# Mutating an antibody Fv against a YcfA family protein

The target is a YcfA family protein: MTKLPNLSGHELARALRRLGYEEDHRTGSHIILRQAASPHRRLTVPDHKEIAKGTLRAVIRQAGLTVEELLGLLE

The starting antibody Fv is: VH: EVQLLESGGGLVQPGGSLRLSCAASGFTFSRAIMSWVRQAPGKGLEWVSAIIGSGGSTYYADSVKGRFTISRDNSKNTLYLQMNSLRAEDTAVYYCAKDSKGSLGLGFWGQGTLVTVSS VL: DIQMTQSPSSLSASVGDRVTITCRASQSINDRLNWYQQKPGKAPKLLIYAVAKLQSGVPSRFSGSGSGTDFTLTISSLQPEDFATYYCQQDLIYPNTFGQGTKVEIK

Predicted starting complex, target first:
Amino acid sequence: MTKLPNLSGHELARALRRLGYEEDHRTGSHIILRQAASPHRRLTVPDHKEIAKGTLRAVIRQAGLTVEELLGLLE
Amino acid sequence: EVQLLESGGGLVQPGGSLRLSCAASGFTFSRAIMSWVRQAPGKGLEWVSAIIGSGGSTYYADSVKGRFTISRDNSKNTLYLQMNSLRAEDTAVYYCAKDSKGSLGLGFWGQGTLVTVSS
Amino acid sequence: DIQMTQSPSSLSASVGDRVTITCRASQSINDRLNWYQQKPGKAPKLLIYAVAKLQSGVPSRFSGSGSGTDFTLTISSLQPEDFATYYCQQDLIYPNTFGQGTKVEIK
């Protein structure tokens, strides 16, 4: 099983831009992302210096990605 | 010191096949989206294909969908483009390209490899 | 797919001229617009990303503006090394389409 990376909310949001996600707005300590192309997913990303691993797993699942696929967006 | 070097171009008959390679260095290849962009002689740039670092998701221009397959071998730091059912309109210089981290613009390009599809 | 249309297809200009090239997207692309320069026999070179951000090493005479669907590349005082073909590109949605290009030639 591929190990989850240590990521900030900002780093995760930046990686997801490569799949057409854009920041829509912020609410409290969260960044709301919307995908510009089909399937137009909506994601909520904590604006933290390091995202808790359980939360990161949930965001990856909501984005329709495996951990390995997320890692392929980080460079 | 990102370096990209394409190879595998050449002359091929219509209906034929060719595989392009792009040797990559100077970055963590397995974490980078890689793209192919082509340019027919005297014409503009055409985005062809992209693949995420894992290889799990691939994207194609409609003009090549079903005929071209992008792939990668992360153990060899090499990007591939398998081109099948080649047509005259596929004649082009094919560039391997990588975006700049954070910018999403294609900041790094190889020198290109020429594919000529002719009877 | 998002179509990118550049205008003009070509132009002639003298050293020192102010040059303006436009790019129009078939739907809103927010700020996801890049500009490239290409000289004959060379790979393209990224000039500007995110509409207006200069890539490292790009002279300040290059600038970009626009939002949504209408974008402009401006060269404030054309230099001999700026005679080239320029391309816009959107990076919001795959395929990440290019404009057809604008050739800038010596008058």

The site spans a target helix bearing Arg14, Arg17 and Arg18, a strand with Glu22, a loop with Ala36 and Ala37, and the C-terminal stretch from Glu68 to Glu75. Residues are numbered sequentially along each chain, not by an antibody scheme. All structures and binding changes here come from a predictive model rather than from experiments. Each variant is made from, and compared with, the best design so far, called the incumbent.

## Around the target's Arg18 and Leu19

The first variant mutates light-chain tyrosine 94 to phenylalanine. The tyrosine hydrogen-bonds to the backbone of target Arg18. The mutation is predicted to weaken binding greatly. Phe94 only grazes the target, and heavy-chain Arg31 loses a backbone hydrogen bond to target Leu74, suggesting that the hydroxyl helps position the whole Fv.

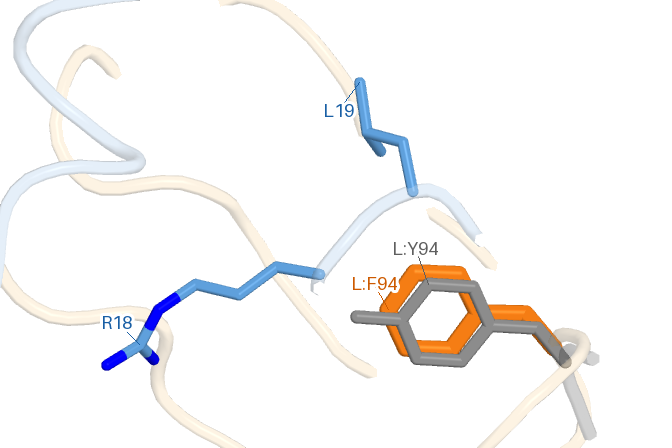
Light-chain tyrosine 94 to phenylalanine by Arg18 and Leu19, with the old side chain gray, the new one orange and target residues blue. These views use one predicted model apiece and draw its polar contacts as dashes; the discussion ignores those that don't recur across predictions.

Next, heavy-chain tyrosine 59 to glycine accompanies heavy-chain lysine 98 to arginine. Tyr59 brushes target Leu19, while Lys98 forms a salt bridge with target Glu75. By the model, this variant is far less likely to bind. It has no reliable placement, and the two effects cannot be separated.

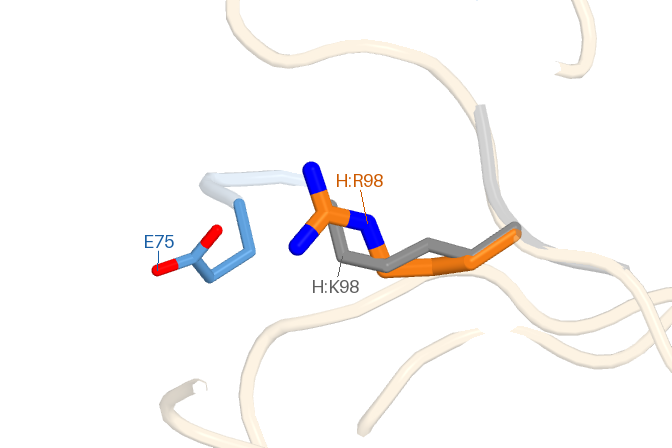
Heavy-chain lysine 98 to arginine by target Glu75, overlaid on the incumbent's pose.

Heavy-chain tyrosine 59 to arginine is then paired with heavy-chain aspartate 99 to serine, replacing a salt-bridge partner of target Arg18. Predicted binding falls sharply. Arg59 makes no consistent contact, and Ser99 offers Arg18 only a hydrogen bond, so lost charge pairing may contribute.

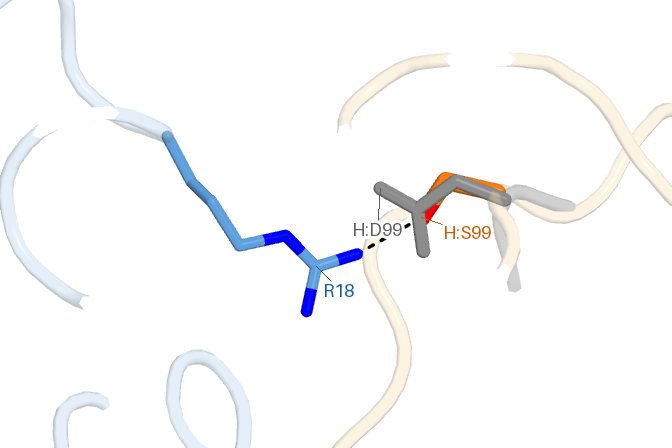
Heavy-chain aspartate 99 to serine by target Arg18, with the incumbent overlaid on the new pose.

Heavy-chain tyrosine 59 to isoleucine changes the residue near target Leu19 on its own. Binding is predicted to be much weaker, and the model cannot place the Fv with confidence. Tyr59 appears to matter, though its marginal contact does not explain why.

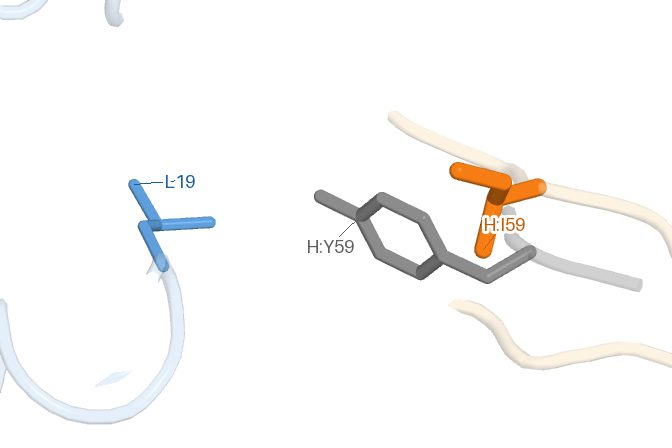
Heavy-chain tyrosine 59 to isoleucine by target Leu19.

Another variant combines heavy-chain aspartate 99 to tyrosine with light-chain arginine 32 to tryptophan. Asp99 pairs with target Arg18; Arg32 pairs with target Glu22 and hydrogen-bonds to the backbone of target Arg17. The model finds binding far less likely. No dependable pose emerges, perhaps because bulky neutral rings replace two salt-bridging residues.

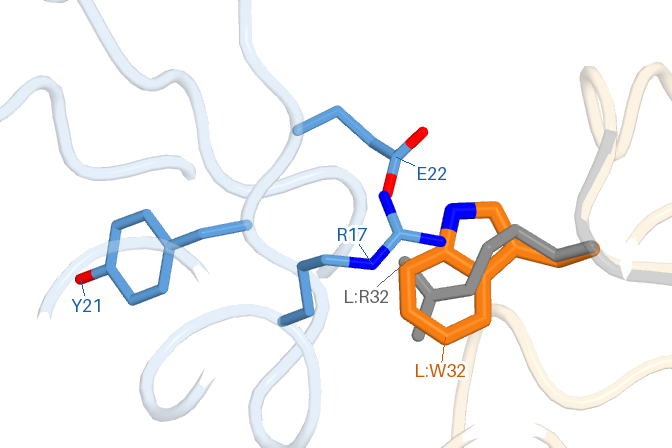
Light-chain arginine 32 to tryptophan by target Arg17, Tyr21 and Glu22, overlaid on the incumbent's pose.

## The C-terminal stretch and the Glu22 edge

Heavy-chain arginine 31 to glutamate comes with light-chain tyrosine 94 to phenylalanine. Arg31 rests against target Leu71, Leu74 and Glu75, making backbone hydrogen bonds to the last two. The pair is predicted to weaken binding severely, and its pose is uncertain. Glutamate may be repelled by this acidic stretch, but Phe94 already does badly alone.

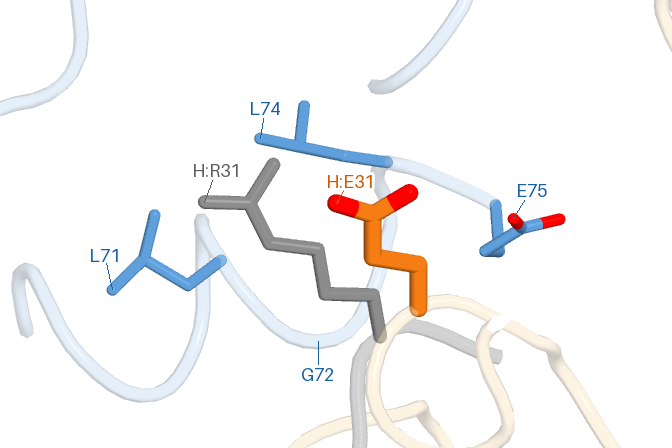
Heavy-chain arginine 31 to glutamate by target Leu71, Gly72, Leu74 and Glu75, overlaid on the incumbent's pose.

Light-chain asparagine 30 to tyrosine alters a residue that just reaches target Glu22. This variant is much less likely to bind, by the model. There is no trustworthy pose, and so slight an original contact leaves the loss unexplained.

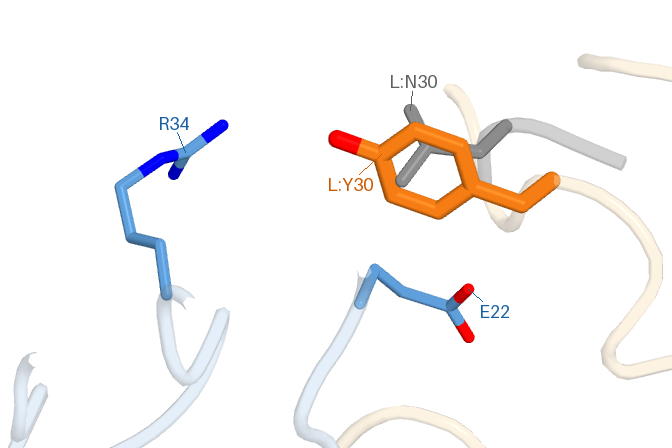
Light-chain asparagine 30 to tyrosine by target Glu22 and Arg34.

Heavy-chain glycine 53 to phenylalanine also comes with light-chain tyrosine 94 to phenylalanine. Gly53 hydrogen-bonds to target Gly72, backbone to backbone. Modelled binding is far weaker. Phe53 contacts target Leu19, Leu65, Glu69 and Leu73, but the backbone bond disappears and Phe94 has no stable contact. The added packing apparently cannot offset the pair's losses.

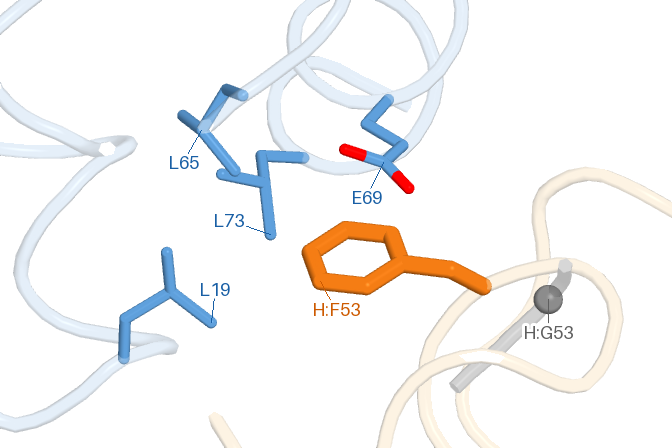
Heavy-chain glycine 53 to phenylalanine by target Leu19, Leu65, Glu69 and Leu73, with the incumbent overlaid on the new pose.

Heavy-chain threonine 28 to valine replaces a residue lying against target Glu75. The mutation is predicted to weaken binding. Despite its similar shape, valine does not hold that contact, and heavy-chain Arg31 leaves target Leu71. Looser packing at this edge is a plausible cause.

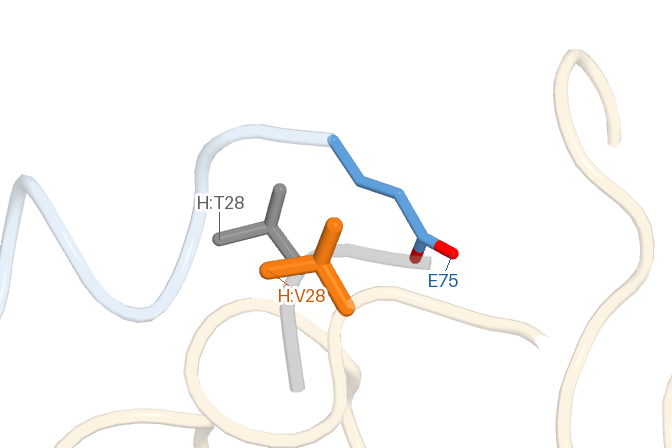
Heavy-chain threonine 28 to valine by target Glu75.

## The charged faces of the helices

Heavy-chain aspartate 99 to phenylalanine changes the salt-bridge partner of target Arg18 and nothing else. Predicted binding drops steeply. The ring lies against Arg18, but the pose shifts and heavy-chain Arg31 loses both backbone bonds. Together with the serine and tyrosine variants, this suggests that position 99 needs its negative charge.

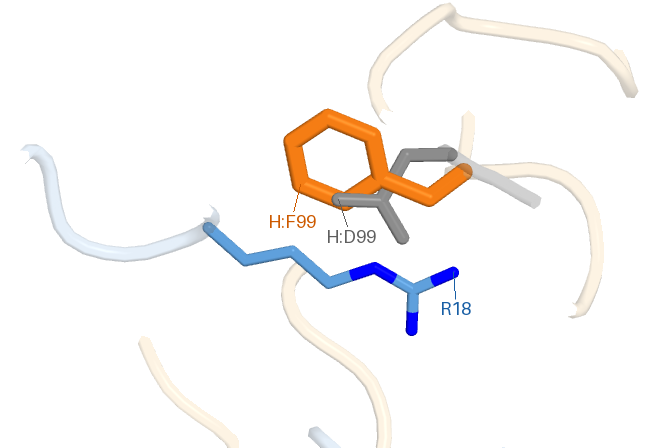
Heavy-chain aspartate 99 to phenylalanine by target Arg18, with the incumbent overlaid on the new pose.

Light-chain arginine 32 to tyrosine replaces the residue that spans target Arg17 and Glu22. Predicted binding is about the same, and the incumbent stays. The Fv adopts a different pose, with Tyr32 against target Arg14, so the tie does not show that tyrosine can do arginine's job.

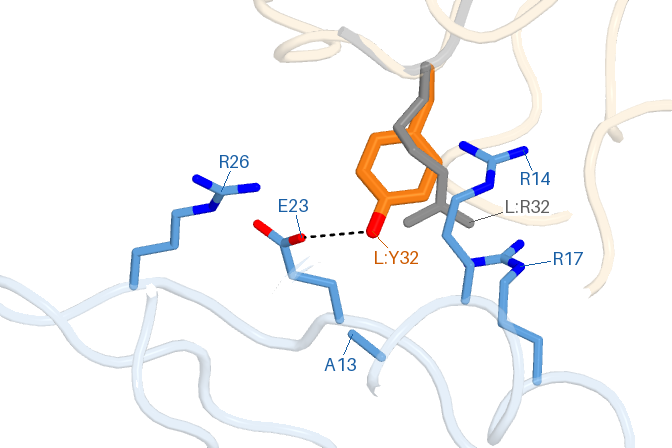
Light-chain arginine 32 to tyrosine by target Arg14, Arg17 and neighbors, with the incumbent overlaid on the new pose.

Heavy-chain serine 54 to arginine is combined with light-chain tyrosine 94 to arginine. Ser54 sits against target Glu68 and Glu69, and Tyr94 bonds to target Arg18. The model makes this variant far less likely to bind. Arg54 gains a salt bridge to Glu68 and Arg94 keeps the bond to Arg18, yet heavy-chain Arg31 loses both backbone bonds. Attractive local contacts may come at the expense of overall fit.

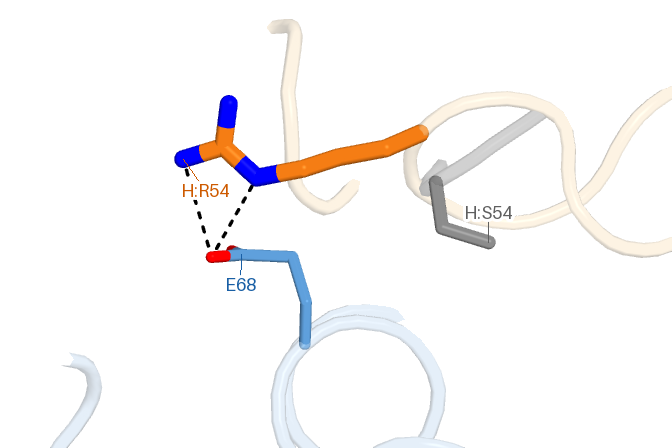
Heavy-chain serine 54 to arginine by target Glu68, with the incumbent overlaid on the new pose.

Heavy-chain serine 54 to asparagine is paired with heavy-chain glycine 102 to aspartate. Gly102 only skims target Arg14 and Arg18. The pair is predicted to strengthen binding and becomes the incumbent. Asn54 keeps serine's contacts with target Glu68 and Glu69, while Asp102 forms a salt bridge with Arg14. Heavy-chain Ser100 gains a backbone hydrogen bond to Arg18, although heavy-chain Lys98 loses its bridge to target Glu75. Another acid facing the arginine-rich helix is a plausible benefit, but neither mutation is tested alone.

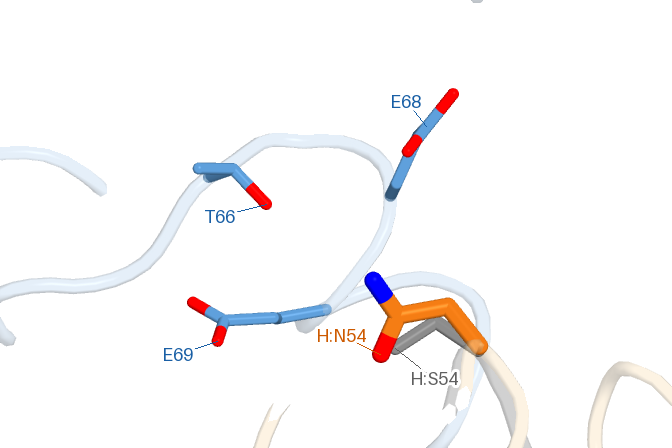
Heavy-chain serine 54 to asparagine by target Thr66, Glu68 and Glu69.

Heavy-chain isoleucine 33 to leucine reshapes a side chain touching target Arg18 and Leu73. By the model, the variant is more likely to bind, so Leu33 is carried forward with Asn54 and Asp102. Leucine retains only the Arg18 contact, and heavy-chain Lys101 leaves target Glu75. The contacts do not explain this gain.

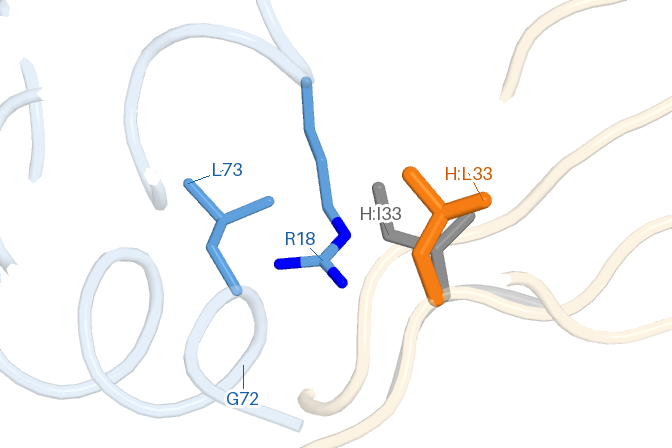
Heavy-chain isoleucine 33 to leucine by target Arg18, Gly72 and Leu73.

## The heavy-chain loop beside Glu75

Heavy-chain alanine 32 to proline accompanies heavy-chain glycine 53 to aspartate. Ala32 now lightly touches target Gly72 and Glu75, and Gly53 bonds to Gly72. The pair is predicted to weaken binding greatly, leaving no convincing pose. Proline may strain the loop, or aspartate may crowd an already acidic surface.

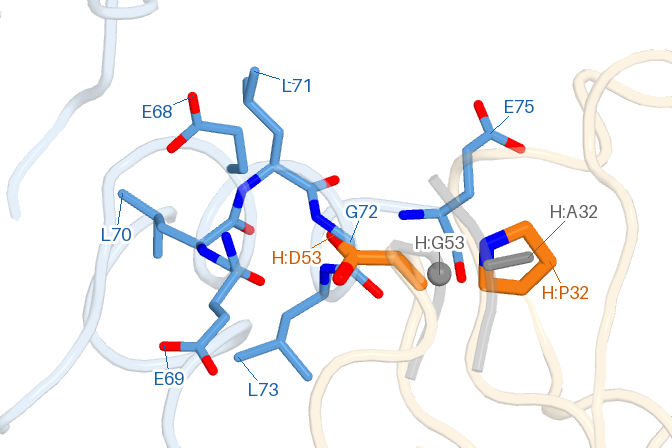
Heavy-chain alanine 32 to proline and glycine 53 to aspartate by target Glu68 through Leu73 and Glu75, overlaid on the incumbent's pose.

Heavy-chain arginine 31 to alanine comes with light-chain isoleucine 93 to methionine. Arg31 contacts target Leu71, Leu74 and Glu75, while Ile93 lies against target Ala36 and Ala37. Binding becomes much less likely, by the model. Met93 preserves both contacts, whereas Ala31 touches only Glu75 and lacks the backbone bonds. This points toward position 31 without isolating it.

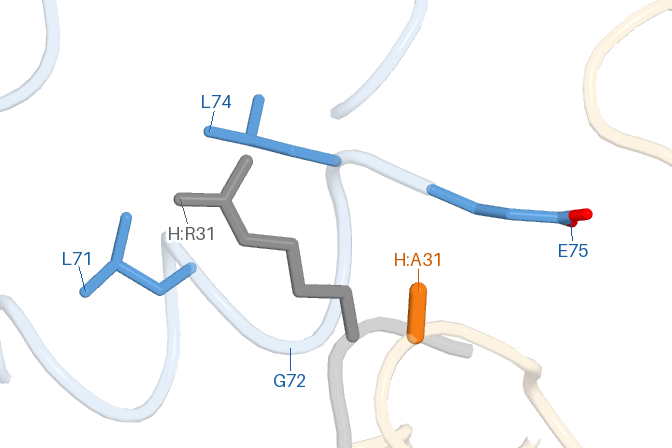
Heavy-chain arginine 31 to alanine by target Leu71, Gly72, Leu74 and Glu75.

Heavy-chain threonine 28 to leucine revisits another neighbor of target Glu75. Predicted binding is essentially unchanged, and threonine stays. Unlike valine in the earlier design, leucine keeps the contact, suggesting that reaching Glu75 matters more than having a hydroxyl.

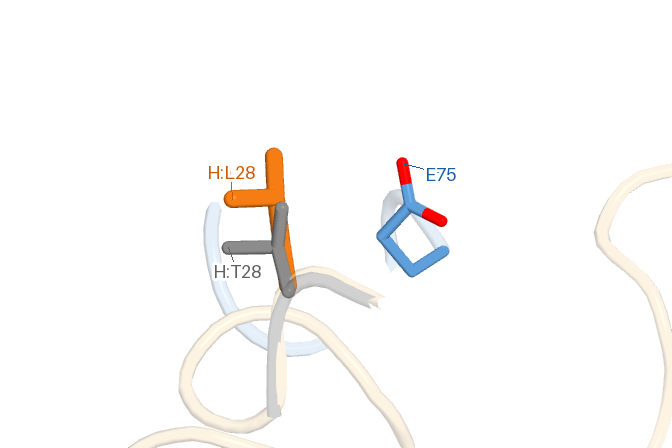
Heavy-chain threonine 28 to leucine by target Glu75.

Heavy-chain alanine 32 to glycine removes a methyl group near target Gly72 and Glu75. The model finds binding about as likely as before, and the incumbent stands. Glycine makes the same faint contacts, so the methyl probably contributes little.

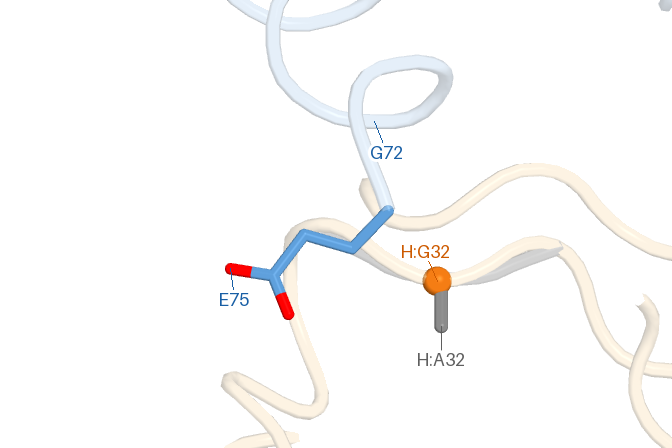
Heavy-chain alanine 32 to glycine by target Gly72 and Glu75.

## The whole interface

The best design carries three heavy-chain mutations: isoleucine 33 to leucine, serine 54 to asparagine and glycine 102 to aspartate. By the model, it is far more likely to bind than the starting Fv, and its interface is predicted with confidence.

Its sequence is: VH: EVQLLESGGGLVQPGGSLRLSCAASGFTFSRALMSWVRQAPGKGLEWVSAIIGNGGSTYYADSVKGRFTISRDNSKNTLYLQMNSLRAEDTAVYYCAKDSKDSLGLGFWGQGTLVTVSS VL: DIQMTQSPSSLSASVGDRVTITCRASQSINDRLNWYQQKPGKAPKLLIYAVAKLQSGVPSRFSGSGSGTDFTLTISSLQPEDFATYYCQQDLIYPNTFGQGTKVEIK

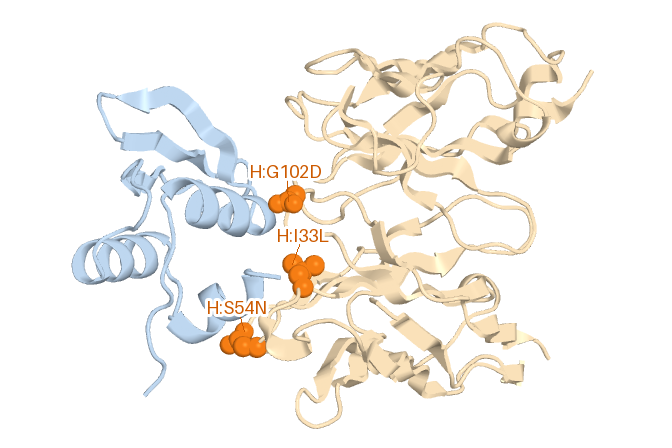
The final complex, with the target pale blue, the binder pale orange and the mutated side chains as orange spheres.

The predictions favor a binder that meets target Arg18 and Arg14 with acids at heavy-chain positions 99 and 102, with leucine at heavy-chain position 33 alongside. Along the target's C-terminal stretch, they favor backbone hydrogen bonds from heavy-chain Arg31 and Gly53, a modest polar residue at position 54, and threonine or leucine at position 28. The support for Asn54 and Asp102 is joint, and positions 31 and 53 change only in double mutants.

In the light chain, the model prefers Tyr94 with its hydroxyl, while Arg32 pairs with target Glu22 in this pose. It disfavors neutralizing heavy-chain Asp99 or adding contacts at the cost of the backbone bonds. It also argues for keeping heavy-chain Tyr59 and light-chain Asn30, which hardly touch the target yet tolerate none of the replacements tried.